Researcher: Which surface does the binder cover? The target is a DUF2027 domain-containing protein from Bacteroidota, and the binder is a 91-residue minibinder.

Target: MIRIQELKAGDFVLAEYEGQQRMGEVTRVDGDQKQVAVETDVQEFWYEPQHLYPIPLSDESLRSLNFEKEEKEDGSVKYKKGSFRLLIAKKDDFSAIEIWYREDKRYQPNVHYIHQLQNHYLQMTKIHLTRDVMV

Starting binder: GFIVTHRGVTYRVEPELRRGRYGPSVELRFRSEAEPNRIQAQAAIRRRSGRIFVWVMMEGRARSFDMSDLRNLSDADLYRAVAERGLREVQ

Predicted complex (target, then binder):
């Protein structure tokens, strides 16, 4: 179950209805009523927390957010978006990440999900981490 | 808003115009008298190219339908028709 207190408008989650999970963007959070509005590729709906799931950090999820991947000779991998960097010590191992923006480097062993990364990205860069929207 | 009663439950229905990534829509939120702080059901209405498309969700169930035959109704009459059909279709 996702922790609703971690969610903000702009965060990405999986929203479940009709037995299917769909990736969507949080548009509004009602913490008092414990309901979250999520816009998927079908329609924006309000969800209770038991129907929302976090998106794990992965090569696929980071690339869906337009991160560029750089594999190093020592086996480590750097994911880049603008001046923001996400580093892992071993390919496909997101159990502990290091994030970097300018001189601000942070070791983040408790960040496992895209919405958690988005919140750190926002704190560090003051810009929301979103998908690029093609015109 | 307006009131709709279905299977003995009275809902207050609150319309809201939304301007999202995929264009404008009207969102109907349904709250029962018993739980006035919780959205029990919801609908979305999109007008596009003379067509009216509707999505409704309640309790994790969702339905969609074309209501283009009602394109000449006032907004108030359309929203009521959507609410009544929507509750019927998802319950």

Modeller: It covers a largely acidic face of strands and loops, including the target's aromatic Y17, F45 and W46 and its basic R28. All structures and binding effects here are computed predictions, not laboratory measurements. Each step changes the binder and is compared with the reference, the best design so far.

Researcher: My colleague thinks E16->R + R18->E binds more poorly than the start. Is that so?

Modeller: Yes, predicted binding is far poorer. In the start, binder strand residues E16 and R18 form salt bridges with target R28 and E44, respectively. The swap probably turns both attractions into repulsions, and the variant has no reliable placement.

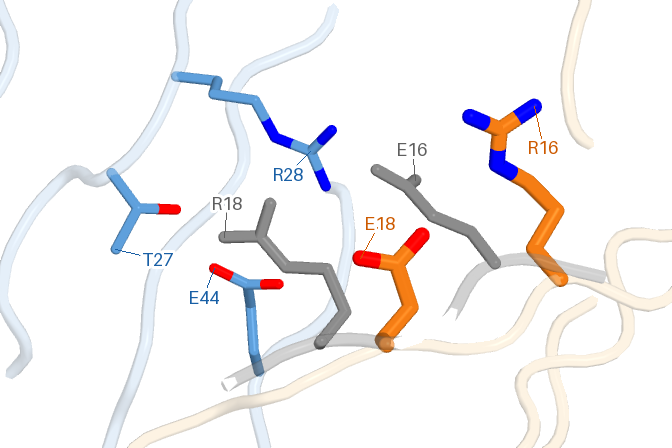
E16->R + R18->E near target T27, R28 and E44, with old side chains gray, new ones orange and target residues blue. Dashes in these pictures mark polar contacts in a single prediction; the text counts only contacts that most of the models share.

Researcher: What do you predict for E16->D + Q42->E?

Modeller: Probably much weaker engagement, with no dependable pose. Binder Q42, on a strand, lies against target F45 and W46 and hydrogen-bonds to the W46 backbone. Glutamate may be costly to bury there, or the shorter aspartate may miss target R28.

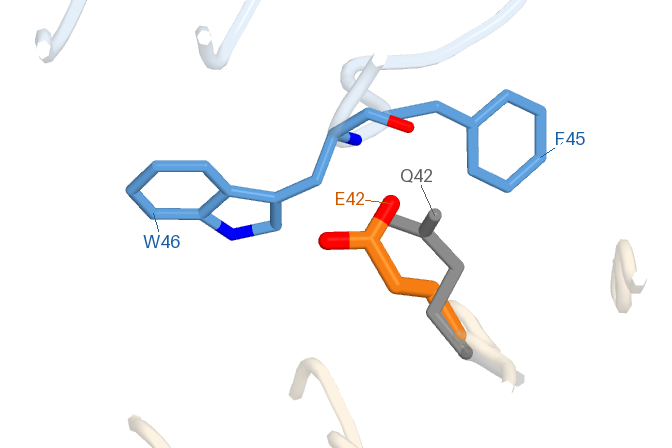
Q42->E, overlaid on the reference pose, beside target F45 and W46.

Researcher: True or false: N37->S + M57->F weakens binding.

Modeller: True, it is predicted to weaken. Binder loop residue N37 touches target Q33, and strand residue M57 nestles against target Y17 and F45. A rigid ring may fit less well than flexible methionine, but the variant's position is too uncertain to tell.

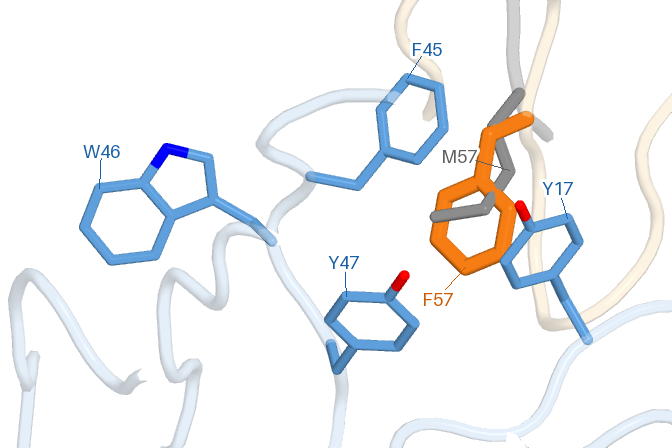
M57->F beside target Y17, F45, W46 and Y47.

Researcher: With R18->Y + V56->A, would binding get stronger?

Modeller: Yes, much stronger in the prediction, and this becomes the reference. Binder R18 pairs with target E44 but also sits against the like-charged R28. Tyrosine removes that repulsion, rests on target E39 and E44, and hydrogen-bonds to E39. Binder S25 also gains a hydrogen bond to target Q43. Position 56 makes no steady contact either way, so tyrosine is the likelier cause, though it is not isolated.

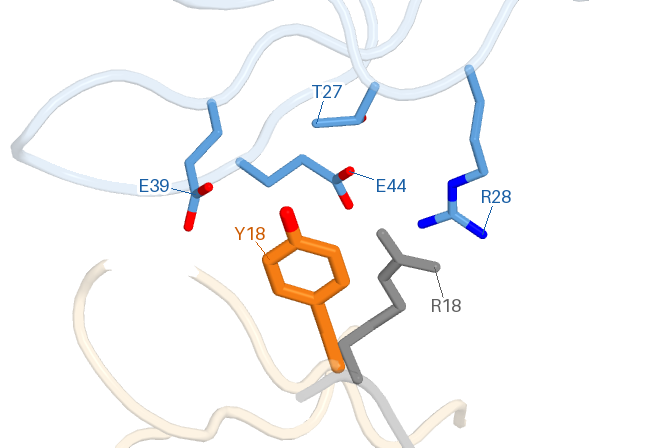
R18->Y among target T27, R28, E39 and E44.

Researcher: Is my colleague right that R21->L + W55->P binds more poorly than this reference?

Modeller: Yes, far more poorly as modelled, and no clear pose emerges. Binder loop residue R21 bonds to target E39 through its backbone, while W55 covers target V42 and F45. Proline lacks a backbone NH and could disrupt the strand carrying position 55.

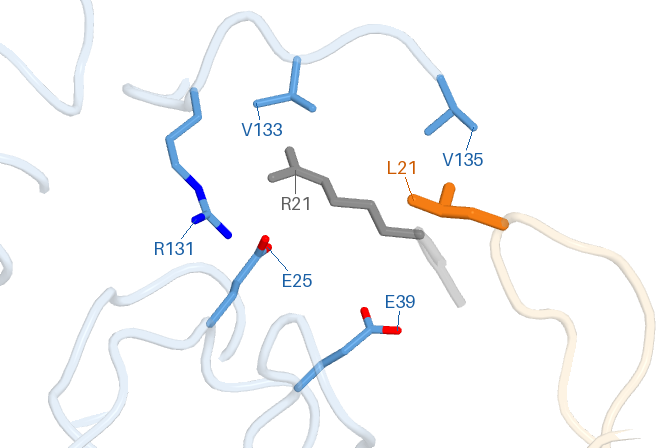
R21->L, overlaid on the reference pose, near target E25, E39 and R131.

Researcher: How would Y18->W + R29->E affect engagement?

Modeller: It is expected to fall sharply. Tryptophan lies against target R28 and E44, giving up tyrosine's hydrogen bond to E39. On the neighbouring binder strand, E29 hydrogen-bonds to target W46, which R29 leans on in the reference. Binder E27 loses its salt bridge to target R28, so the lost polar links may outweigh the new one.

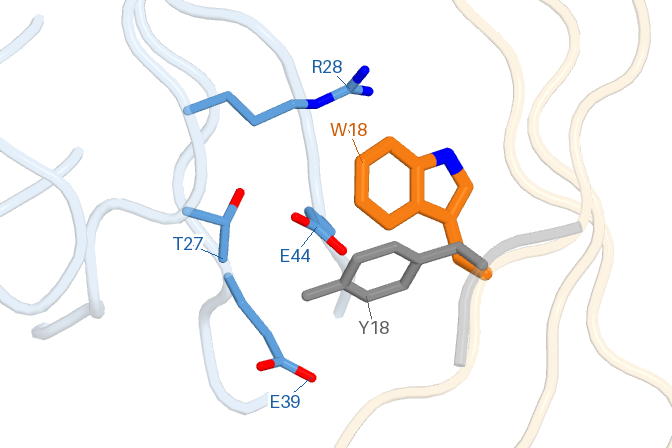
Y18->W near target T27, R28, E39 and E44.

Researcher: True or false: R46->Y + M57->Y makes a weaker binder.

Modeller: True, much weaker by prediction. Binder strand position 46 trades a hydrogen bond with target Q43 for one with the V42 backbone. Binder Y57 meets the same target rings as methionine: Y17, F45 and Y47. Binder Y22 slips off target E39 and T40, suggesting that the new rings shift the fit.

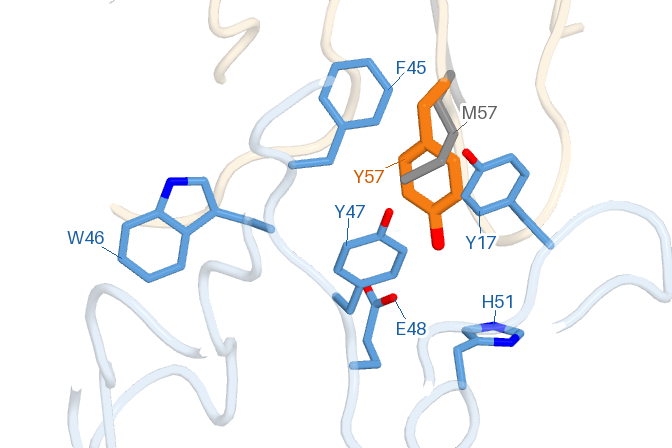
M57->Y near target Y17, F45, Y47 and H51.

Researcher: Would N37->L + Q42->T strengthen binding?

Modeller: No, predicted binding drops steeply, and the pose is unresolved. Threonine may be too short to reproduce binder Q42's hydrogen bond to the target W46 backbone. Leucine beside target Q33 could also contribute.

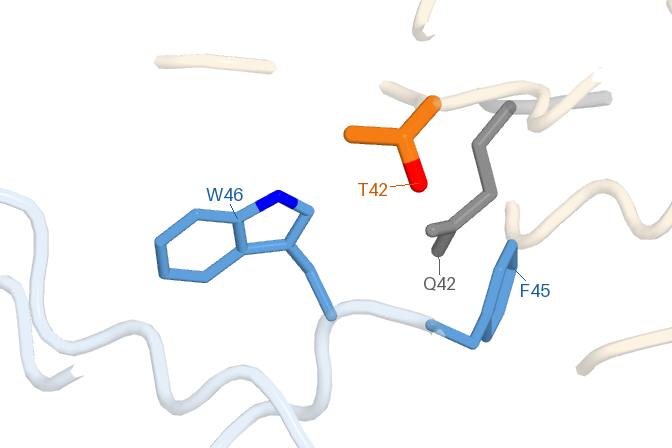
Q42->T beside target F45 and W46.

Researcher: My colleague expects poorer binding from E27->I + R46->F. Do you agree?

Modeller: Yes, the prediction is poorer. Binder strand residue E27 forms a salt bridge with target R28, whereas isoleucine only grazes target E44 and F45. Binder F46 rests against target V42 but cannot hydrogen-bond to Q43. These positions seem to prefer polar side chains.

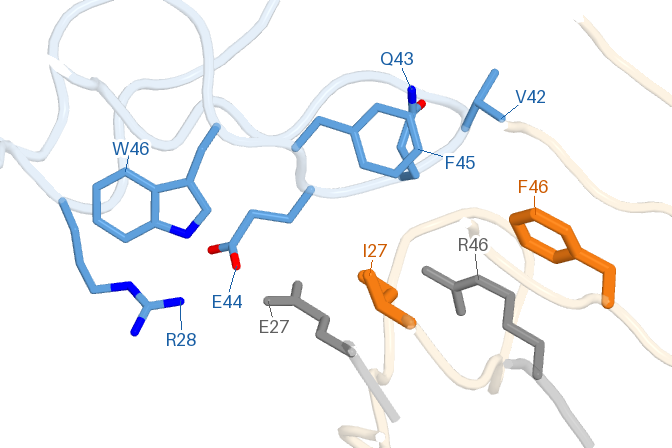
E27->I + R46->F near target R28, V42, Q43 and E44.

Researcher: What is your forecast for E35->D + A62->S?

Modeller: Probably weaker engagement. Binder loop position 35 has no lasting contact either way. Binder strand residue S62 keeps alanine's contact with target Y17 and its backbone bond to target E18. Binder R38 loses its hold on target Q33 and Q35, but the contacts do not show why.

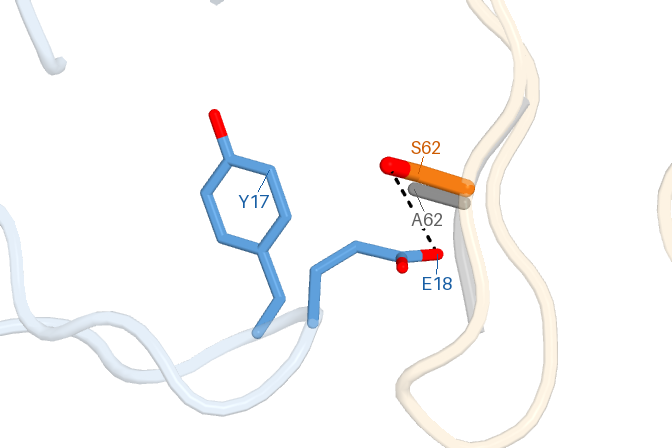
A62->S beside target Y17 and E18.

Researcher: True or false: R21->E + W55->I weakens binding.

Modeller: False; predicted binding hardly shifts, and the reference stays. Binder E21 keeps the backbone bond to target E39 despite the reversed charge. Binder I55 loses target V42 but still touches F45. A smaller hydrophobic residue seems sufficient, which points toward proline as the problem in the earlier pair.

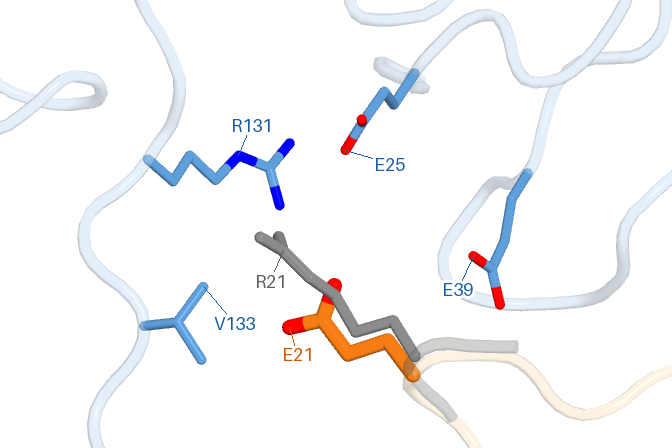
R21->E near target E25, E39 and R131.

Researcher: If the binder carried Y22->E + R61->E, would it bind more strongly?

Modeller: No, it is predicted to bind far more weakly. Binder loop residue Y22 spreads over target E39, T40 and D41, while glutamate merely brushes D41. Binder position 61 only skims target E18 either way. Losing the ring and adding negative charge near acidic residues probably both hurt.

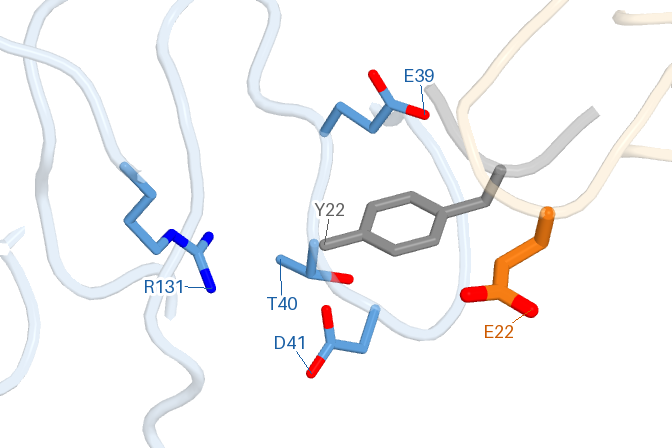
Y22->E near target E39, T40, D41 and R131.

Researcher: My colleague suspects R46->Q + E59->D binds more poorly. What is your opinion?

Modeller: It is predicted to bind more strongly, and becomes the reference. Binder Q46 keeps arginine's hydrogen bond to target Q43 and adds one to the V42 backbone. Its amide can both donate and accept, which may suit this polar loop. Binder loop position 59 gains only a faint contact with target H51, but its share cannot be separated.

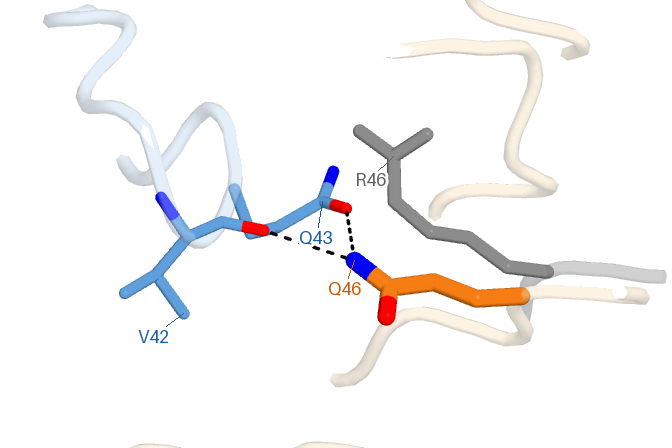
R46->Q beside target V42 and Q43.

Researcher: What follows from E27->N + G60->T?

Modeller: Probably weaker engagement. Binder N27 loses glutamate's salt bridge to target R28 and hydrogen bond to Q43. Binder T60 touches target H51 but loses the backbone-to-backbone bond that G60 makes with target E18, perhaps because that loop needs glycine's flexibility.

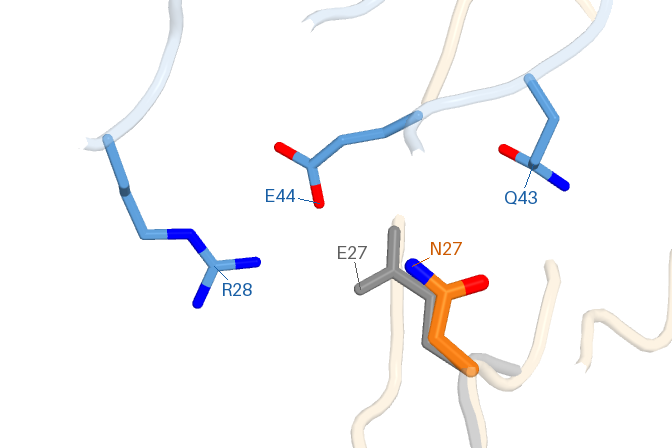
E27->N near target R28, Q43 and E44.

Researcher: True or false: Q42->T + S64->Y gives a weaker binder.

Modeller: True, far weaker in the model, with no trustworthy pose. Binder strand residue S64 has no steady target contact, so suspicion falls on losing Q42's grip on target F45 and W46. Every pair replacing Q42 fares badly, though none tests it alone.

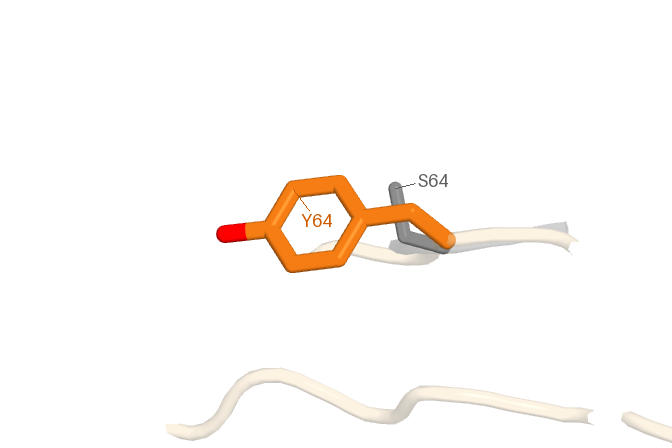
S64->Y, overlaid on the reference pose, with no target residue near enough to draw.

Researcher: Would I39->V + R61->F make binding stronger?

Modeller: No, it is expected to weaken greatly. Binder loop residue V39 retains isoleucine's backbone bond to target Q35 and contact with W46, and F61 loses only a glancing touch on target E18. Binder E16 and E27 both lose their salt bridges to target R28, which may matter more, though the local contacts do not explain that shift.

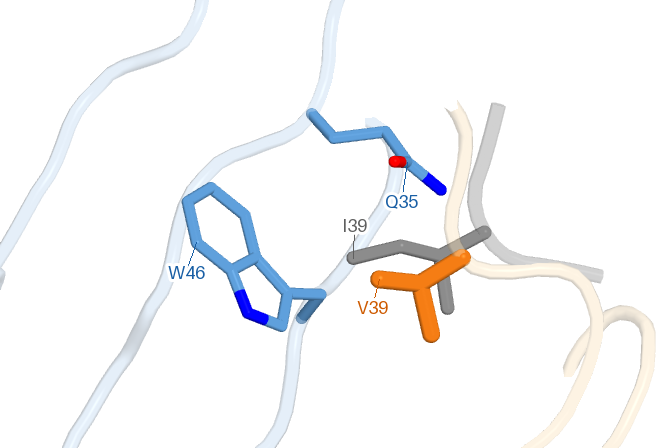
I39->V beside target Q35 and W46.

Researcher: Which design comes out best, and what does this target want?

Modeller: The best carries R18->Y + V56->A + R46->Q + E59->D and is predicted to bind far better than the start, with a confidently modelled interface.

Final binder: GFIVTHRGVTYRVEPELYRGRYGPSVELRFRSEAEPNRIQAQAAIQRRSGRIFVWAMMDGRARSFDMSDLRNLSDADLYRAVAERGLREVQ

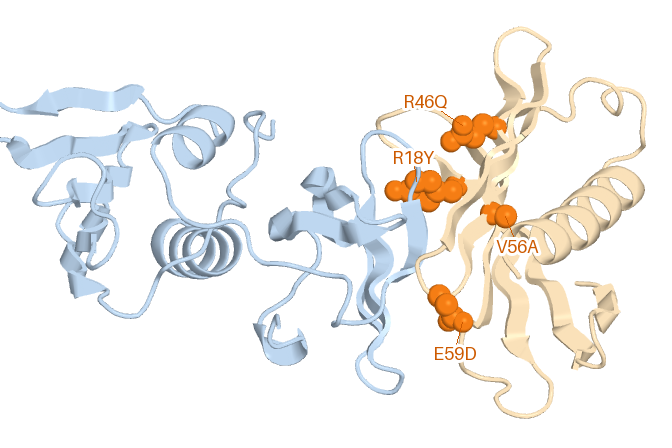
The final complex, with the target pale blue, the binder pale orange and the substituted side chains as orange spheres.

Since substitutions come in pairs, preferences at single positions are inferences. The predictions favor binder glutamates at 16 and 27 facing target R28, and tyrosines at 18 and 22 over the acidic stretch from target E39 to E44. They favor glutamines at binder 42 and 46, bonding to the target backbone at W46 and V42. Against the target's aromatic patch, they favor methionine at binder 57 and tryptophan or isoleucine at 55, with glycine at 60 beside target E18.

They weigh against replacing binder Q42, breaking the salt bridges to target R28, putting acids at binder 18 or 22, rings at 46 or 57, or proline at 55.